Engineer: A binder at this site has to cover greasy helical side chains while satisfying the polar groups of nearby strands and loops. The target is the HTH HARE-type domain of the probable DNA-directed RNA polymerase subunit delta from Limosilactobacillus reuteri subsp. reuteri.

Target sequence: LSMIEVAHAILAHHGKAMAFVDLTNEVQQYLGKSDEEIRERLAQFYTDLNVDGSFISLGDNTWGLRAW

Starting antibody Fv: VH: QVQLVQSGAEVKKPGASVKVSCKGSGYTSLYYLIHWVRQAPGQRLEWIGEILMANGPPKYNQKFKGRVTLTVDISASTAYMELSSLRSEDTAVYYCARDDILSSKPTGMDIWGQGTLVTVSS VL: DVVMTQSPLSLPVTPGEPASISCRSSQSLLHSSGFTTLNWYLQKPGQSPQLLIYGVSNRASGVPDRFSGSGSGTDFTLKISRVEAEDVGVYYCMQNFNNRYTFGQGTKVEIK

A model of the two together, with the target as the first chain:
């Protein structure tokens, strides 16, 4: 599973917006990745959230699903 | 202490372009947004766009209709805003501002550069 | 775009007295998720803006507790419990509903 696929499932399960740092931490925990592995992917993950049509920034680095 | 230092004032003619730089210092990571905001004389602050210092696709205020380009030089910890096809109404102080995407506090734009005056006159 | 309307636009104050600034949005800033992204900034004479309040009511680091924010929906207020001479400048509210940043007109606070 990709980070973006896991992020979608986390947001869908929680049903409410999450700060980017909190979403990243939950994705990291689910995937079992080290801090270093996540750090290497953060720019791409942030980019993927921005370009994926399923996500929307709610302001102040808080993310939700567009379907909400 | 984290800081944003901007390039100096510019005087331009209508139709020209301007490129303003914003250098970050004192940061431990590149995971922050640089927002660009301008303030024309006697007018309210106006958001122009944002870009991640670690690089990524910029976001733009539609008002600028493709006249603005945001870029970063990761190795120099420097963001740039280029505004083309300048008009007299683009005369303003241009600010960059930091927004830490790794903060647990959703502060938004919390650290601002000193501002760069751009004057557009014929 | 969400229009932010501040009142008053000019606020002469006597040091030691309370002050209150209103900010009204043209639409509700309450997301279905319960988040409201409404910030207050102070621009002192000759300086860049500085963050005072984020998320309606949270003071930014180093901001004295005489500053407080409140409100919900479309109506927001910044209060200064005891104005000091260093508090002069222009105060702006800003919203970031759906990553579309807009600012109020500003409220100039000055000593009378």

Analyst: Structures and outcomes here are computed rather than measured, with each mutation's effect inferred from a predicted interface. H: and L: mark the binder's heavy and light chains, each numbered sequentially; target residues have no prefix.

Engineer: Take L:S33N, L:F35Y and L:N96E. The serine rests on A17, the phenylalanine on A17 and T62, and the asparagine on G59.

Analyst: This mutant scores below the start, which remains the working design. Its pose is too uncertain to explain why.

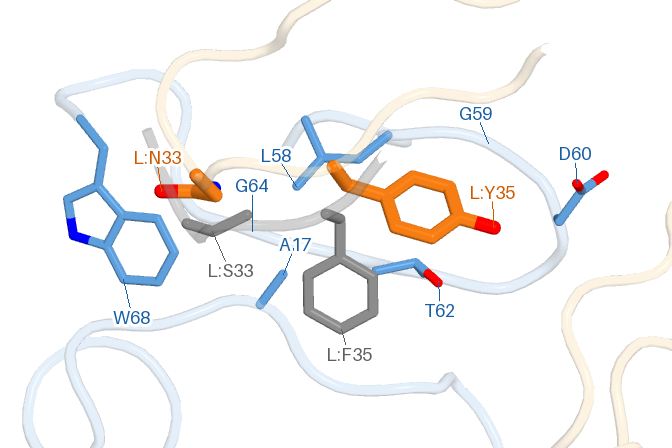
L:S33N and L:F35Y near A17 and T62, with old side chains gray, new ones orange and target residues blue. Here and below, any dashes link polar atoms that lie close in one sampled model; only those that persist from model to model count as bonds in the text.

Engineer: What about H:L33V, H:I101F and L:H31M? H:L33 touches Y46, H:I101 meets F20, Y46 and N61, and L:H31 hydrogen-bonds to the L58 backbone.

Analyst: The set underperforms in silico. No reliable pose emerges, so the new contacts are unknown.

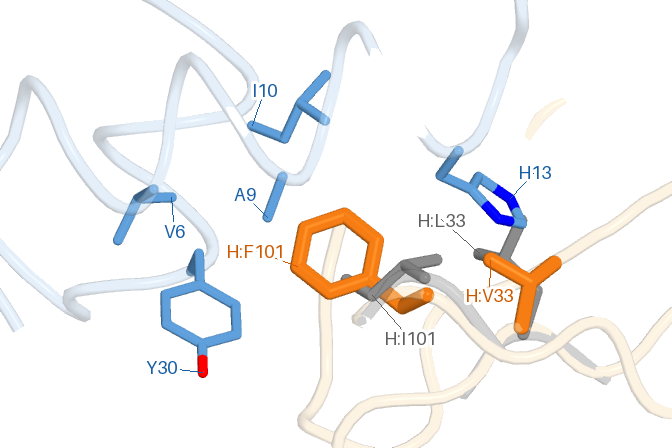
H:I101F and H:L33V with I10, H13 and Y30, the old binder overlaid on the new pose.

Engineer: And L:H31N, L:S33N and L:N99F? The originals contact L58, A17 and, faintly, S57 and G59.

Analyst: Together they are predicted to be harmful. The binder's placement is doubtful, and no single mutation can be blamed.

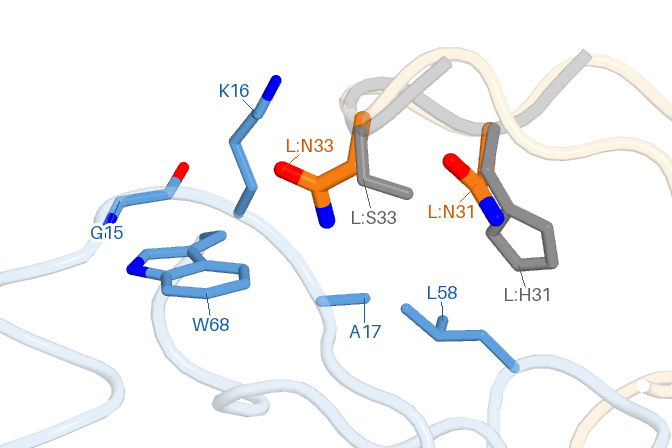
L:S33N and L:H31N near A17, L58 and W68.

Engineer: H:K59Y changes a lysine hydrogen-bonded to N50, L:H31I changes the L58 contact, and L:N98R replaces an asparagine grazing I56, S57 and L58.

Analyst: That scores below the working design, without a dependable pose. Lost hydrogen bonds are one possible reason.

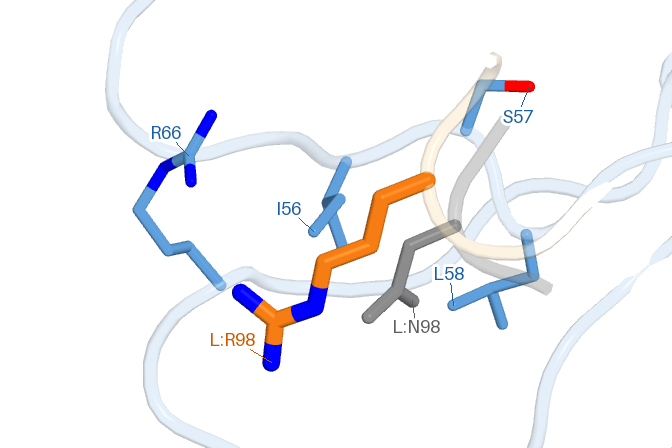
L:N98R with I56, S57, L58 and R66.

Engineer: How do H:E50M, H:I101Y and L:H31M fare? The glutamate skims Y46, which the isoleucine also contacts, and the histidine lies against L58.

Analyst: They underperform in silico. The geometry is unsettled and offers no explanation.

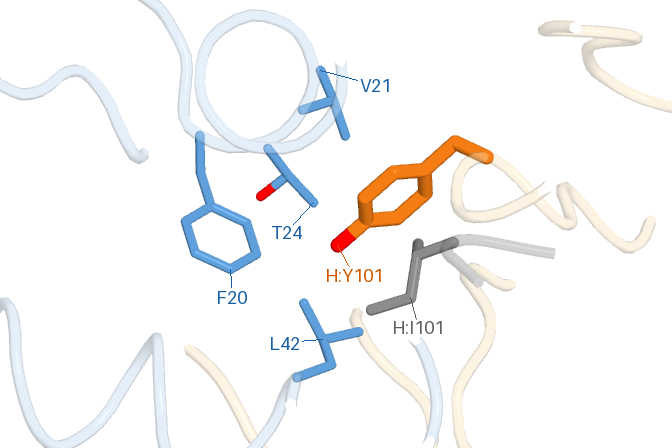
H:I101Y with F20, V21 and L42, the old binder overlaid on the new pose.

Engineer: Consider H:L33Y and H:I101Y, both at Y46, with H:P106N, where proline sits against D60.

Analyst: The combination is predicted to be harmful. Tyrosines might crowd a surface that is already aromatic, but there is no trustworthy pose to confirm it.

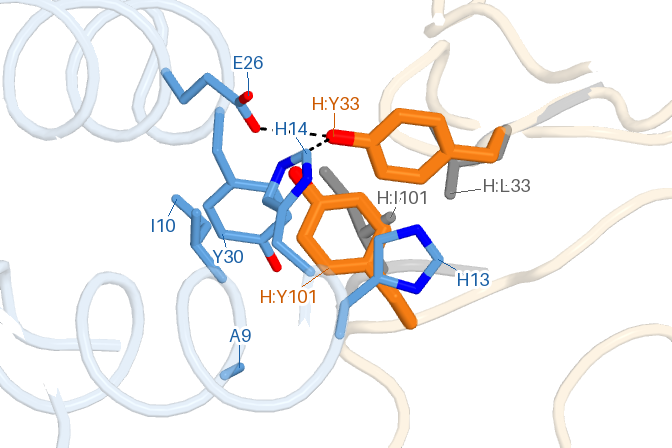
H:I101Y and H:L33Y with H13, H14 and Y30, the old binder overlaid on the new pose.

Engineer: Within CDR-L1, what of L:H31R, L:S32W and L:T37N? The histidine contacts L58, the serine brushes W68, and the threonine covers G59 and D60.

Analyst: This mutant scores below the working design and cannot be placed confidently. Added bulk may disturb the loop's fit.

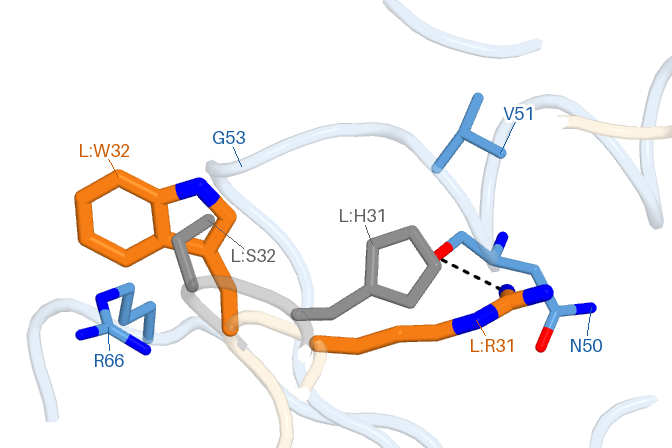
L:H31R and L:S32W with N50, V51 and R66, the old binder overlaid on the new pose.

Engineer: Now H:Y31D, H:M53Q and L:F35Y. The tyrosine bonds to the R39 backbone and touches L42 and A43. The methionine has no steady partner, and the phenylalanine meets A17 and T62.

Analyst: These are predicted to be harmless but bring no gain, so they are dropped. H:D31 only grazes L42, while L:Y35 keeps both contacts. Hydrogen bonds to N50 and L58 vanish, perhaps offset by H:L102 reaching V21 and L:S32 bonding to the W68 backbone.

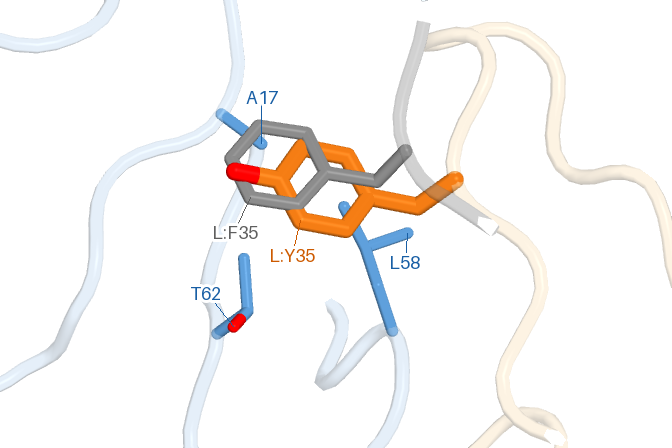
L:F35Y beside A17, L58 and T62.

Engineer: What about H:D100Q, L:S33N and L:N98Q? The aspartate brushes N61, the serine touches A17, and the asparagine skims I56 through L58.

Analyst: They underperform in silico. The pose is unreliable, leaving the cause open.

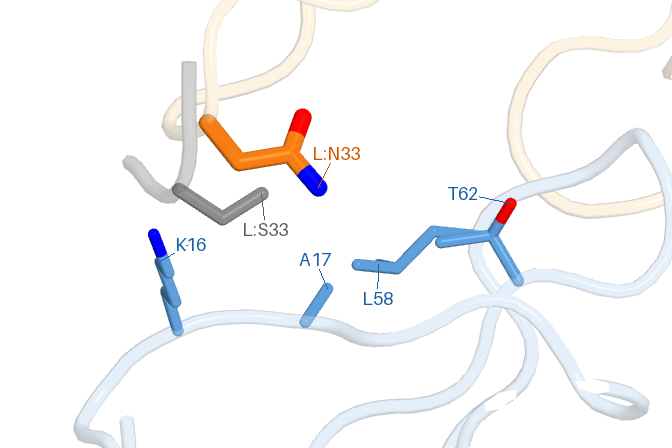
L:S33N with K16, A17, L58 and T62.

Engineer: And H:K59Q, H:P106Y and L:N98F, at the N50 bond, the D60 contact and that same strand?

Analyst: The trio is predicted to be harmful. Two new rings may be hard to accommodate, though no convincing pose supports that guess.

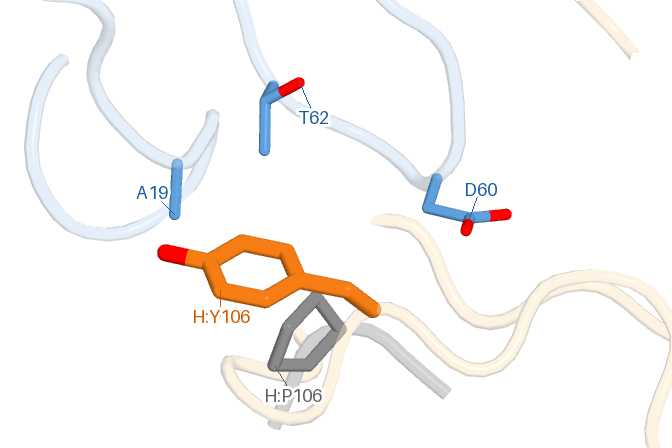
H:P106Y near A19, D60 and T62.

Engineer: Take H:L52F, H:D99T and L:N96D. The leucine covers A43 and Y46, the aspartate bonds to N61, and the asparagine touches G59.

Analyst: This scores about level, so the start stays. H:F52 keeps its partners, and H:T99 only brushes N61. L:D96 bonds to the D60 backbone, and H:G108 also bonds to D60. Those gains may be cancelled by the neighbouring negative charges and the loss of the L58 bond and L:S33's contact with A17.

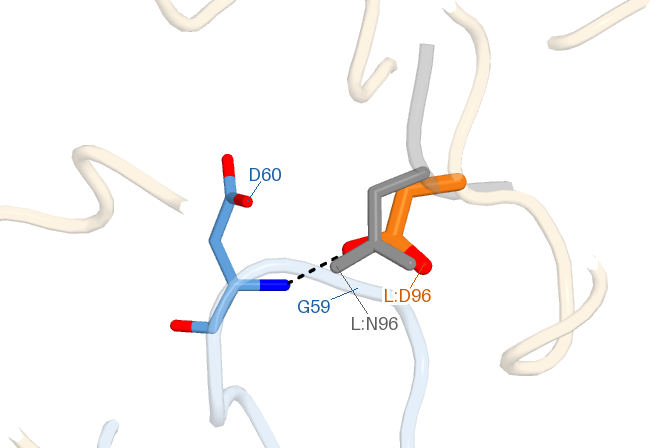
L:N96D beside G59 and D60.

Engineer: How about H:Y31D, H:L33N and L:N99G? The originals bond to the R39 backbone, lean on Y46, and graze S57 and G59, respectively.

Analyst: They are predicted to be harmless, and the working design is unchanged. H:D31 forms a salt bridge with R39, H:N33 bonds to Y46, and L:G99 stays peripheral. CDR-L1 loses its L58 bond and A17 contacts, which may balance the new polar pairs.

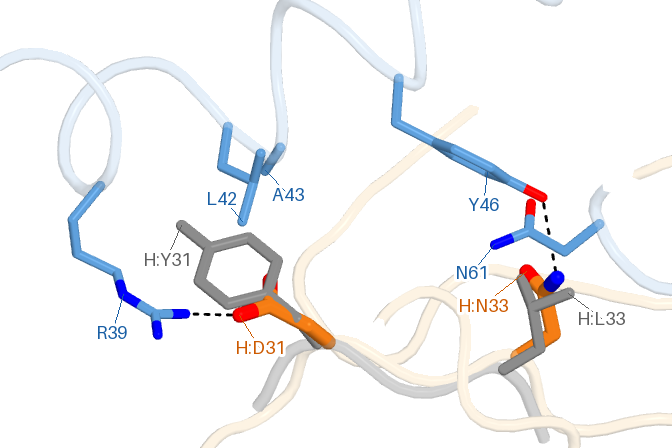
H:Y31D and H:L33N with R39, L42 and Y46.

Engineer: What of H:S103A, where serine brushes V21, with L:F35Y at A17 and T62 and L:N96E at G59?

Analyst: This mutant scores far above the start and becomes the working design. H:A103 still only brushes V21, and L:Y35 keeps T62. L:E96 bonds to the D60 backbone despite their like charges. L:T37, L:N39 and L:S33 gain hydrogen bonds to G59, D60 and A17, respectively, while L:H31 loses its bond to L58. Better pairing around the D60 turn plausibly helps. Yet both light-chain mutations underperform with L:S33N and the original H:S103, so the credit belongs to the combination.

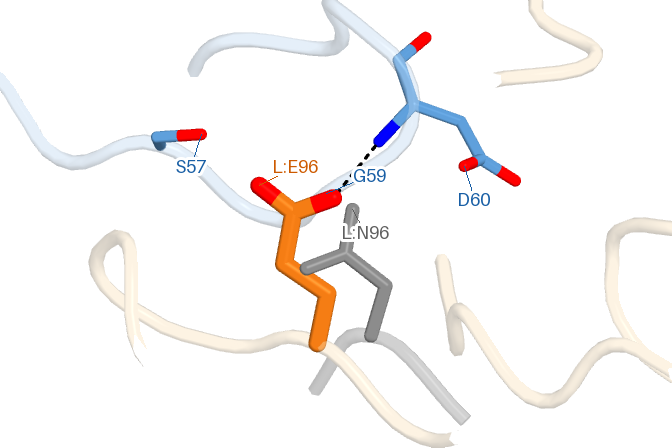
L:N96E with S57, G59 and D60.

Engineer: On that background, consider H:P57F, H:D110K and L:S33N. The proline touches T47, and the aspartate has no steady target contact. The serine now pairs backbones with A17 and touches L58 and W68.

Analyst: The set outperforms the working design in silico and is carried forward. H:F57 spreads over T47, N50 and V51, and nearby H:L52 and H:N55 gain contacts with Y46 and A43. H:K110 stays off the target, and L:N33 retains only W68. Fuller coverage of the helix is a likely reason, though no mutation is isolated. L:S33N is evidently tolerable in this company.

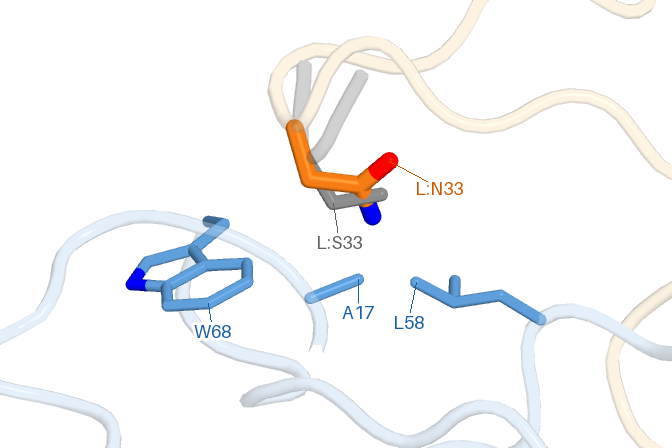
L:S33N near A17, L58 and W68.

Engineer: What about H:L33V, H:D99T and L:E96D? The leucine touches Y46, the aspartate now lacks a steady partner, and the glutamate engages G59 and the D60 backbone.

Analyst: It scores about the same and is not kept. All three positions behave as before, suggesting that the altered side chains fit. Elsewhere contacts are traded, with H:G108 bonding to D60 and L:S32 losing its bond to W68.

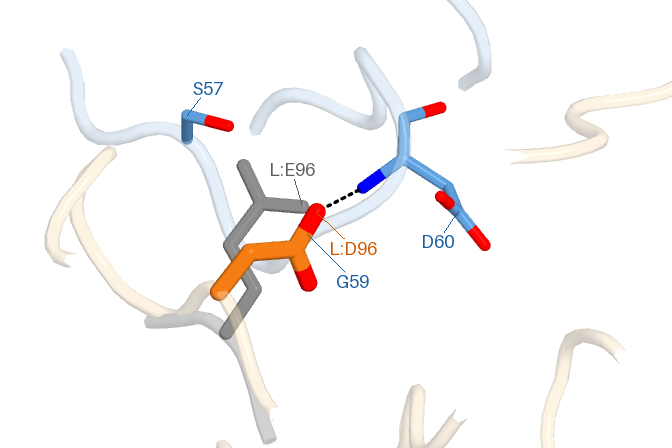
L:E96D with S57, G59 and D60.

Engineer: And the same H:L33V and H:D99T with L:T37S? That threonine bonds to the L58 and G59 backbones and lies against G59 and D60.

Analyst: This is predicted to be slightly helpful and becomes the working design. H:V33 keeps Y46, and H:T99 has no steady contact. L:S37 trades its backbone bonds for one to D60, and L:Y35 shifts from L58 to D60. The previous mutant points toward the smaller serine as the cause, but the two also differ at L:96.

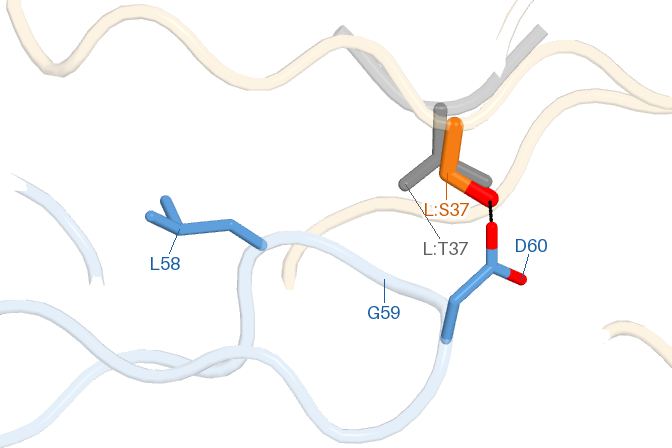
L:T37S beside L58, G59 and D60.

Engineer: Which design is best overall?

Analyst: That one, which scores far above the start with a confidently predicted interface. It carries H:L33V, H:P57F, H:D99T, H:S103A, H:D110K, L:S33N, L:F35Y, L:T37S and L:N96E.

Final sequence: VH: QVQLVQSGAEVKKPGASVKVSCKGSGYTSLYYVIHWVRQAPGQRLEWIGEILMANGFPKYNQKFKGRVTLTVDISASTAYMELSSLRSEDTAVYYCARTDILASKPTGMKIWGQGTLVTVSS VL: DVVMTQSPLSLPVTPGEPASISCRSSQSLLHSNGYTSLNWYLQKPGQSPQLLIYGVSNRASGVPDRFSGSGSGTDFTLKISRVEAEDVGVYYCMQEFNNRYTFGQGTKVEIK

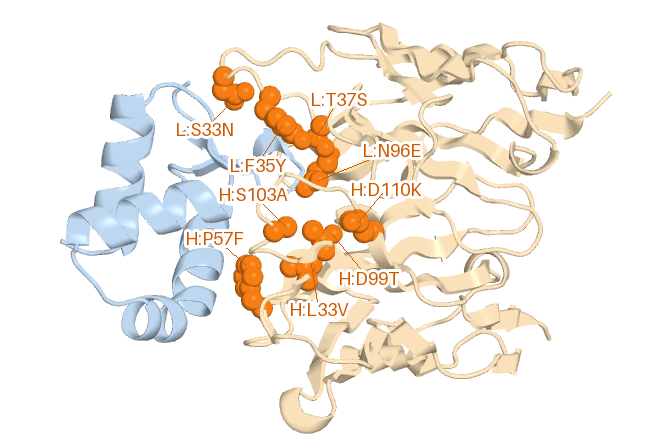
The final complex, with the target pale blue, the binder pale orange and changed side chains as orange spheres.

Engineer: What does this target want from a binder?

Analyst: The predictions favor hydrophobic cover on the helices. Aliphatic H:V33, H:L52, H:I101 and H:L102 lie over F20, L42, A43 and Y46, flanked by aromatic H:Y31 at R39 and H:F57 at T47 and V51. H:N55 and H:K59 add hydrogen bonds to T47 and N50.

Around D60, they favor neutral hydrogen-bond donors at L:Y35, L:S37 and L:N39, and accept either acid at L:96, bonded to the backbone. Along the strand, L:F97 covers I56 and L58, while L:N98 bonds to S57 and R66.

They disfavor sets that put aromatics at H:101 or replace L:H31, H:P106 or L:N98, although those warnings rest on combined mutations with uncertain poses. A new salt bridge need not improve predicted binding when contacts slip elsewhere.